Substitutions in a minibinder against a cytochrome c domain-containing protein

Target sequence: MAKLNPNSPRSPFPAILSLLFLSLLAGCGEQEDWSPLDGPWDPNHPDAEAILQAPAPDAPIDVEMAEAGERWYRVRGCLACHRLDDEDVVGPSLKGITLRREYDWYRAMVLRPDSMLQNDPIAQELLEIYRIPMPRQGVDDLRVRAMWEFHRQLDREAFSLEGR

Starting minibinder, 82 residues: MEEDYRIAREIILEIVERYRALGDEEGLFAAQTAKAFVDYYLEMGEDITIEEFLEEKREAFRHASPAVFEVLDELLERLRRS

Predicted starting complex, target first:
């Protein structure tokens, strides 16, 4: 992961050597703890597609992402309506959500719930049961991806403990 | 526990009971949704006021559920007067 691509040509020879030297340093000592989880999300980051891609169901848990997902799930107030135990409050408990739904469905429901309520039969059935439409939460794709990792961690613990 | 939380909880409990007594099920669901946000405030652990939190949730529901919006609007109006 390239964190920095400075281009600073001042003269032909020193600039070329500096670029090569900076390249080697960047590749050789990636000590920086930059993480998209620590600041504003940049959808144009060169690694954005990889960061946002849902893992295979059996992929190891990214603990840092899951911890960020837990914080955002709490801070955005998802827990007020969506418990993570066996109880419902306003909406369904999301315990087991990674076993019931695909990431793309979850993502669409969080990012564009009004569209899902108009067009998706599962979302329509849930609205009939729970009565209160889920509002748009004002979160970006990274937050959704991180909250999904948090759900994966919880569901892995709750439903399957293969050598953990 | 901040004093505004205590006042907000008293107000929303009254609103819930009002809709229950009227037999207005849609109003009751909306009031119970607003109550869930008030109850959650204590678990949140963030450095915002309950007024700021409830304002954010009111705006989130403006188009999704006018019923929830109106309950939160009444709650906020009464909280500000107390």
């Amino acid at each position: 992961m390239a964190k920095l691509n400075p281009n600073s040509p001042r003269s032909p020879f020193p600039a070329i050597l500096s670029l090569l030297f900076l390249s080697l340093l960047a590749g050789c000592g990636e000590q920086e703890d930059w993480s998209p989880l620590d600041g504003p999300w940049d959808p144009n980051h060169p690694d954005a597609e990889a960061i946002l891609q849902a893992p295979a169901p059996d992929a190891p848990i990214d603990v840092e992402m899951a911890e960020a997902g837990e914080r955002w799930y709490r801070v955005r107030g998802c827990l007020a309506c969506h418990r993570l135990d066996d109880e419902d409050v306003v909406g369904p408990s999301l315990k087991g959500i990674t076993l019931r739904r695909e990431y793309d469905w979850y993502r669409a429901m969080v990012l564009r719930p009004d569209s899902m309520l108009q067009n998706d039969p599962i979302a329509q059935e849930l609205l009939e049961i729970y009565r209160i439409p889920m509002p748009r939460q004002g979160v970006d794709d990274l937050r959704v991806r991180a909250m999904w990792e948090f759900h994966r961690q919880l569901d892995r613990e709750a439903f399957s403990l293969e050598g953990r | 526990m901040e004093e505004d939380y205590r006042i907000a909880r008293e107000i929303i409990l009254e609103i819930v009971e009002r809709y229950r007594a009227l037999g207005d099920e849609e109003g009751l669901f909306a009031a119970q949704t607003a109550k869930a946000f008030v109850d959650y405030y204590l678990e949140m652990g963030e450095d915002i006021t309950i007024e700021e939190f409830l304002e954010e949730k009111r705006e989130a529901f403006r188009h999704a559920s006018p019923a929830v919006f109106e309950v939160l609007d009444e709650l906020l109006e009464r909280l500000r007067r107390s």

The site on this cytochrome c domain-containing protein combines basic residues (Arg74, Arg76, Arg131) with two largely nonpolar patches. Binder helix 2 lies across the first, formed by target Gly77, Leu79, Ala80, Cys81 and Val90. Helices 3 and 4 and their connecting loop meet the second, around target Ile132 and Pro135. All structures and binding changes are computed from predicted interfaces rather than measured. Substitutions always refer to the binder.

1. The p.Glu43Arg/p.Glu56Gln/p.Val68Phe variant is predicted to bind much more weakly than the starting design. Originally, binder Glu56 pairs with target Arg76, and Val68 rests on target Ile132. The variant cannot be placed reliably, but a more positive surface plausibly suits this arginine-rich site poorly.

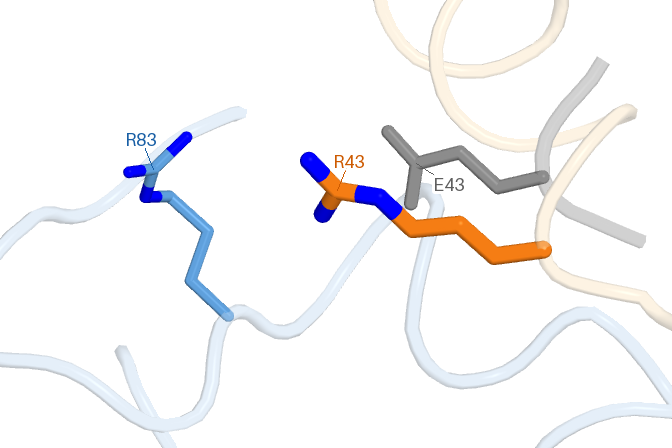
Binder p.Glu43Arg beside target Arg83, with the old side chain gray, the new one orange and the target blue. The close-ups each come from a single predicted structure, whose polar contacts are dashed; a bond that most other predictions lack is treated as absent in the text.

2. With p.Phe37Ile/p.Tyr40Ser/p.Lys57Gln, the binder is predicted to bind more tightly and becomes the best design so far. Two helix 2 aromatics give way to smaller residues that retain only target Ala80 as a partner. On helix 3, position 57 trades a hydrogen bond to the target Arg76 backbone for one to Gln137. Binder Met44 and Phe53 now reach target Val75 and Gly77, respectively, although salt bridges to Arg74 and Arg76 disappear. Reduced bulk may let the helices settle differently.

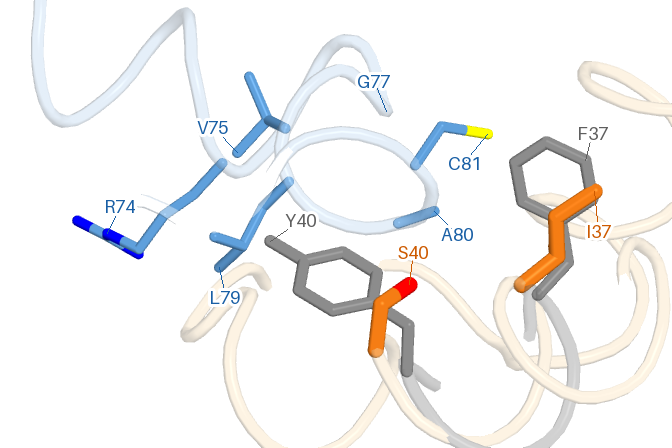
Binder p.Tyr40Ser/p.Phe37Ile with target Arg74, Gly77, Leu79, Ala80 and Cys81.

3. Relative to variant 2, p.Glu43Trp/p.Met44Gln/p.Glu56Asp is predicted to bind far more weakly. Binder Trp43 still covers target Leu79 but cannot replace the glutamate's salt bridge to Arg83. Polar Gln44 adds a hydrogen bond to target Arg74 while giving up Val75, and Asp56 makes no lasting contact. Lost charge pairing and nonpolar packing may both contribute.

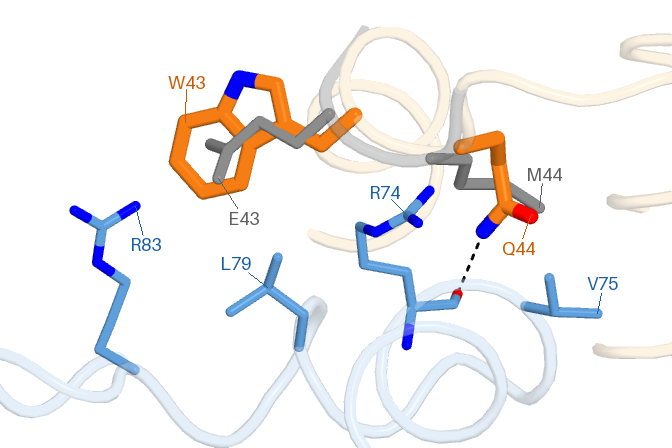
Binder p.Glu43Trp/p.Met44Gln with target Arg74, Val75, Leu79 and Arg83.

4. Much weaker binding is predicted for p.Glu43Tyr/p.Ala60Leu/p.Ser65Arg. No dependable complex emerges. Possible causes are removal of the charge that pairs with target Arg83 and crowding where binder Ala60, on helix 3, meets target Pro135.

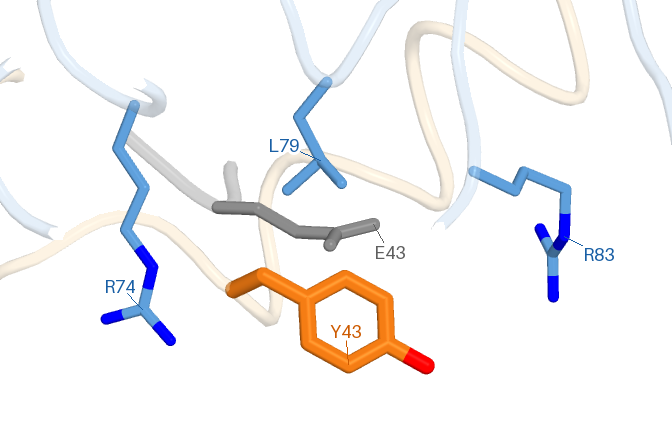
Binder p.Glu43Tyr near target Arg74, Leu79 and Arg83.

5. The p.Ala36Phe/p.Glu46Gln/p.Gln57Tyr variant is predicted to bind much more weakly, and its placement is uncertain. Binder Ala36 only grazes target Ala80, Val89 and Val90, where a phenyl ring may not fit. The other substitutions replace the partners of target Arg71 (a salt bridge) and Gln137 (a hydrogen bond).

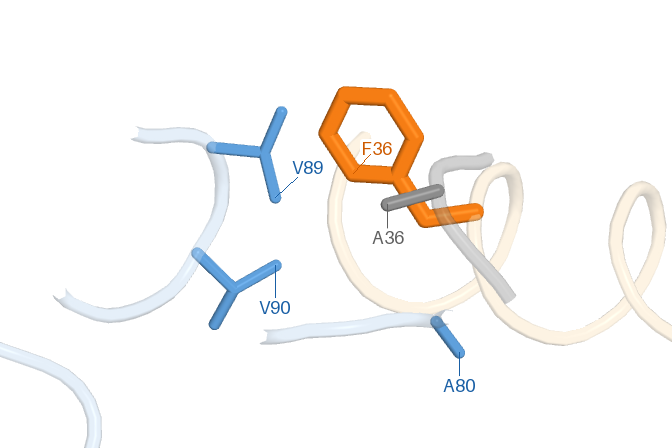
Binder p.Ala36Phe facing target Ala80, Val89 and Val90.

6. Carrying p.Ile37Val/p.Phe53Met/p.Ala64Glu, the binder is predicted to bind far more weakly. Val37 and Glu64 keep their respective contacts with target Ala80 and Pro135, but Met53 leaves target Gly77 and binder Val68 leaves target Ile132. A flat ring may cover the glycine backbone better than a flexible chain does.

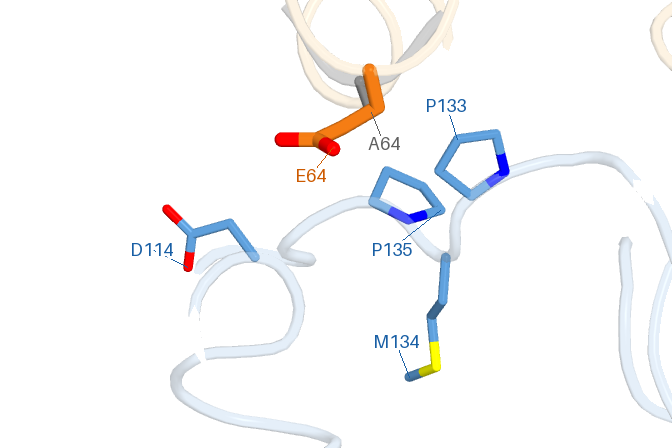
Binder p.Ala64Glu with target Asp114, Pro133, Met134 and Pro135.

7. For p.Phe29Ile/p.Thr33Leu/p.Phe61Ile, predicted binding is much weaker. The replaced residues lie against target Arg131, Val90 and Pro135, respectively. Reshaping these supports together may spoil the fit, but the new contacts cannot be assigned reliably.

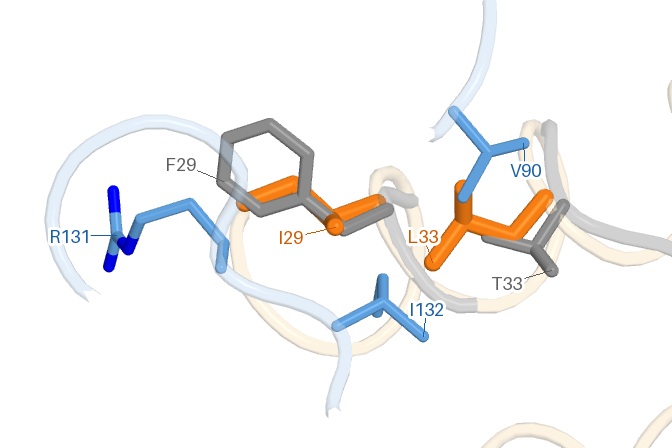
Binder p.Thr33Leu/p.Phe29Ile, overlaid on the earlier pose, with target Val90, Arg131 and Ile132.

8. The p.Glu2Asp/p.Ser40Asn/p.Met44Ile variant is predicted to bind about as tightly as variant 2, which is retained. Asn40 adds contact with target Leu79 and binder Glu46 pairs with target Arg74, while binder Ile37 loses target Ala80, so gains and losses may cancel. Ile44 preserves methionine's contacts, and position 2 lies outside the interface.

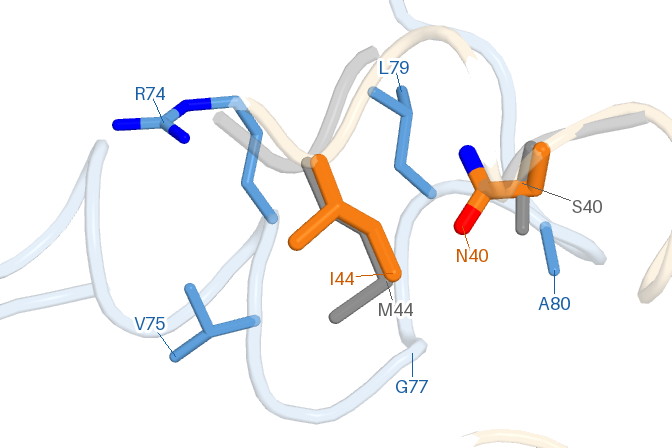
Binder p.Ser40Asn/p.Met44Ile with target Arg74, Val75, Leu79 and Ala80.

9. With p.Phe29Ile/p.Met44Val/p.Glu46Thr, predicted binding is essentially unchanged, and variant 2 again stays. Ile29 touches target Arg131 and Ile132, and Val44 keeps target Val75. The backbone hydrogen bond to target Arg74 and the salt bridge to Arg71 are lost, suggesting that they are dispensable or compensated here.

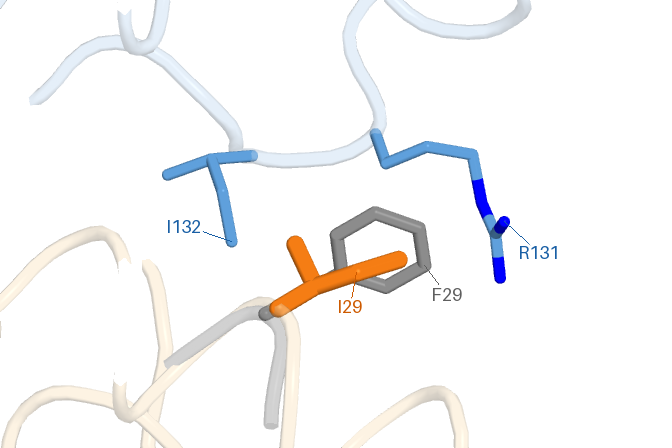
Binder p.Phe29Ile beside target Arg131 and Ile132.

10. The p.Glu46Val/p.Glu56Asp/p.Ala60Val variant is predicted to bind much more weakly. Val60 still meets target Pro135, but neither Val46 nor Asp56 holds a partner. Binder Gln57 and Val68 also release target Gln137 and Ile132, perhaps because the branched valine at 60 displaces helix 3.

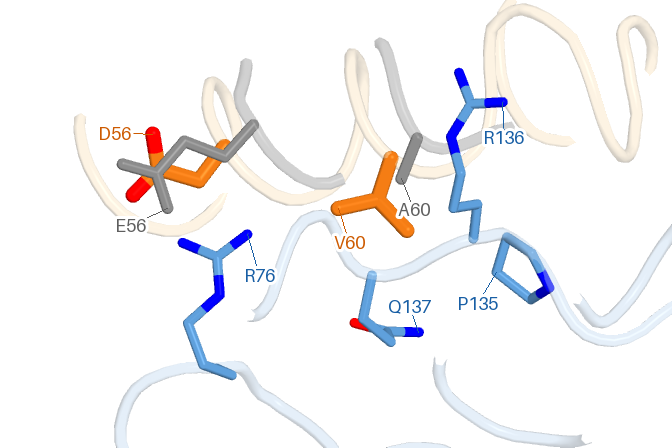
Binder p.Ala60Val/p.Glu56Asp with target Arg76, Pro135, Arg136 and Gln137.

11. After p.Ile37Met/p.Ala60Phe/p.Ala64Phe, the binder is predicted to bind far more weakly and has no well-defined position on the target. Both alanines previously sit against target Pro135, where there is probably too little room for aromatic rings.

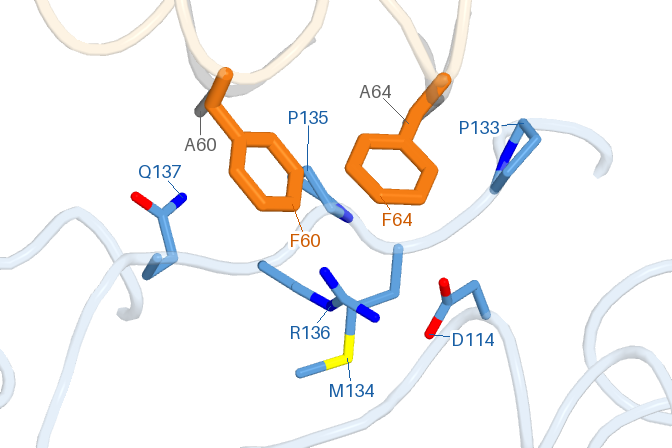
Binder p.Ala60Phe/p.Ala64Phe, overlaid on the earlier pose, with target Asp114 and Pro133 through Gln137.

12. Binding of p.Phe29Gln/p.Thr33Asp/p.Glu46Ile is predicted to be much weaker. The modelled complex is unreliable, but Asp33 would put a charge where threonine meets nonpolar target Val90, and Ile46 cannot form a salt bridge with target Arg71.

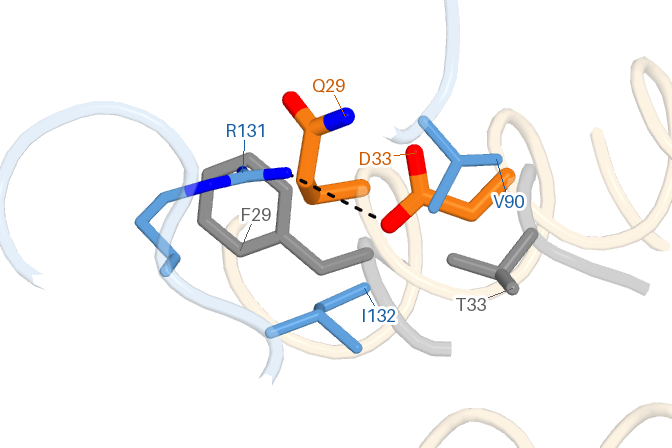
Binder p.Thr33Asp/p.Phe29Gln near target Val90, Arg131 and Ile132.

13. The p.Ile37His/p.Met44Ile/p.Phe53Tyr variant is predicted to bind more tightly and replaces variant 2 as the best design so far. His37 spans target Gly77 as well as Ala80, and binder Glu56 regains its salt bridge with target Arg76. Ile44 and Tyr53 maintain their predecessors' contacts. The compact, planar imidazole may suit these small target residues, although its contribution is not isolated.

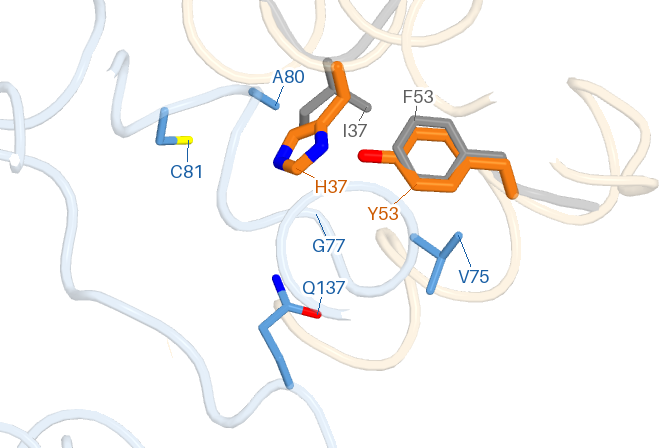
Binder p.Ile37His/p.Phe53Tyr with target Val75, Gly77, Ala80, Cys81 and Gln137.

14. Compared with variant 13, p.His37Phe/p.Leu42Ala/p.Asp47Pro is predicted to bind more weakly. Phe37 keeps histidine's partners and adds target Cys81, while target Ile132 exchanges binder Phe29 for Phe61, so the contacts offer no clear explanation. Positions 42 and 47 make no steady target contact but could affect helix 2 and the following loop.

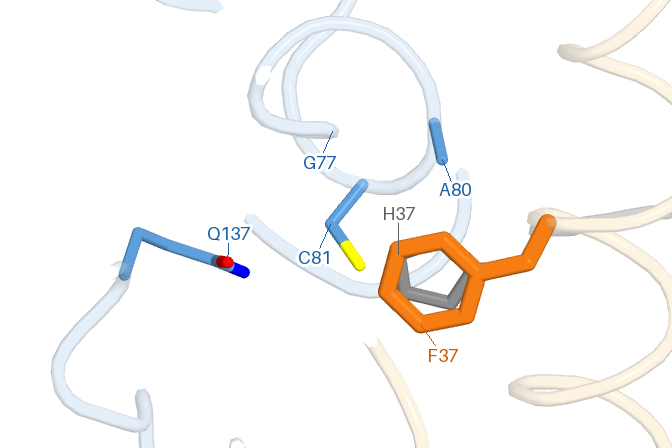
Binder p.His37Phe with target Gly77, Ala80, Cys81 and Gln137.

15. The p.Ala30Val/p.Ala36Met/p.Tyr53Phe variant is predicted to bind much more weakly, with no trustworthy docking arrangement. Phe53 is already accommodated in variant 2, so the likelier cause is enlargement of the helix 2 alanines, Ala30 near target Ile132 and Ala36 near target Ala80, Val89 and Val90.

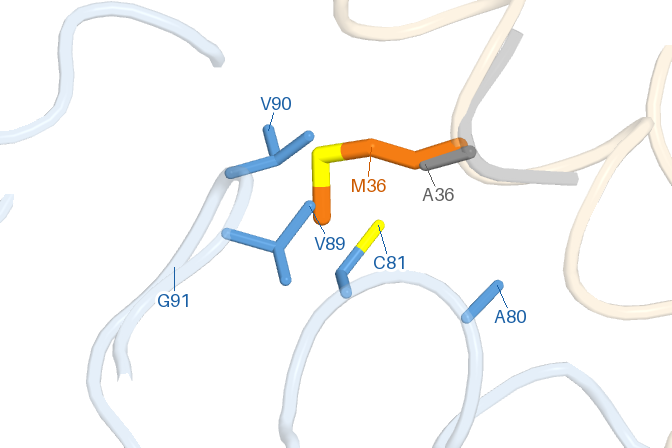
Binder p.Ala36Met, overlaid on the earlier pose, with target Ala80, Cys81, Val89 and Val90.

16. With p.Phe29Arg/p.Gly45Gln/p.Leu79Phe, the binder is predicted to bind more tightly, and this becomes the best design so far. The contacts do not explain the gain. Arg29 lies along target Arg131 despite their like charges, and binder Glu25 loses its salt bridge to that residue. Loop residue Gln45 only brushes target Arg74, and Phe79 on helix 4 is outside the interface, so an effect on the binder's own fold is possible.

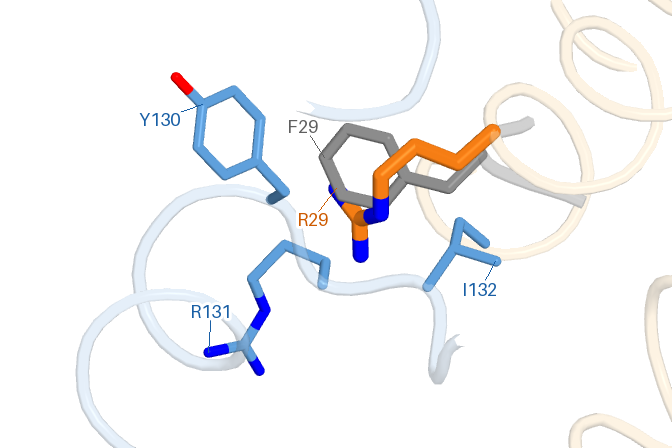
Binder p.Phe29Arg beside target Tyr130, Arg131 and Ile132.

17. Against variant 16, p.Ala21Gly/p.His37Ile/p.Asp47Pro is predicted to bind more weakly. Ile37 keeps target Ala80 but loses Gly77 and Cys81. Binder Ile44 separates from target Arg74 and Val75, and binder Glu56 from target Arg76. Gly21 and Pro47 have no lasting target contact but may disturb the backbone.

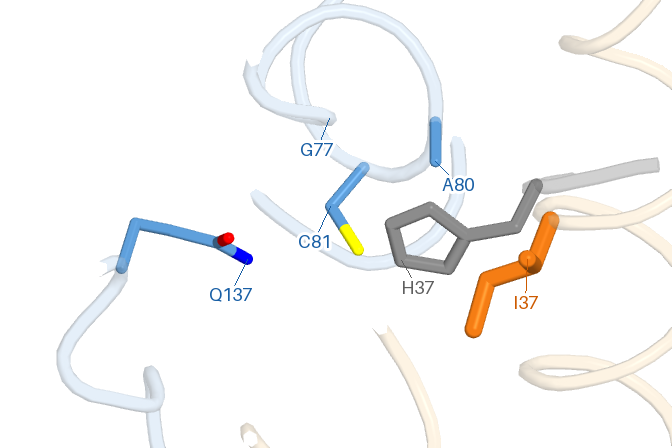
Binder p.His37Ile with target Gly77, Ala80, Cys81 and Gln137.

The best design overall is variant 16, which accumulates the changes of variants 2, 13 and 16. Its interface is modelled with confidence, and it is predicted to bind much more tightly than the starting design.

Final sequence: MEEDYRIAREIILEIVERYRALGDEEGLRAAQTAKAHVDSYLEIQEDITIEEYLEEQREAFRHASPAVFEVLDELLERFRRS

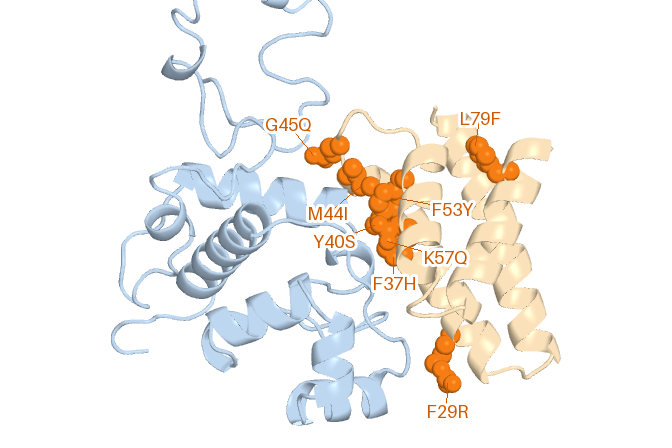
The final complex, with the target pale blue, the binder pale orange and side chains that differ from the start as orange spheres.

Because every variant combines substitutions, preferences at single positions are inferences. On binder helix 2, the predictions favor Thr33 against target Val90, His37 over target Gly77, Ala80 and Cys81, and a small polar residue at 40. Both variants that replace His37 also carry Pro47, so those effects remain entangled. An acidic residue at 43 suits target Arg83, and an aliphatic one at 44 suits target Val75. On helix 3, they favor an aromatic ring at 53 over target Gly77, Glu56 reaching target Arg76, and Gln57 hydrogen bonding to target Gln137. Binder Ala60, Phe61 and Ala64 surround target Pro135, while binder Val68 covers target Ile132.

Binder position 29 appears more permissive, accepting phenylalanine, isoleucine or arginine. The predictions disfavor enlarging the alanines at 36, 60 and 64, replacing Thr33 with leucine or aspartate, removing the negative charge at 43, and shortening or neutralizing Glu56.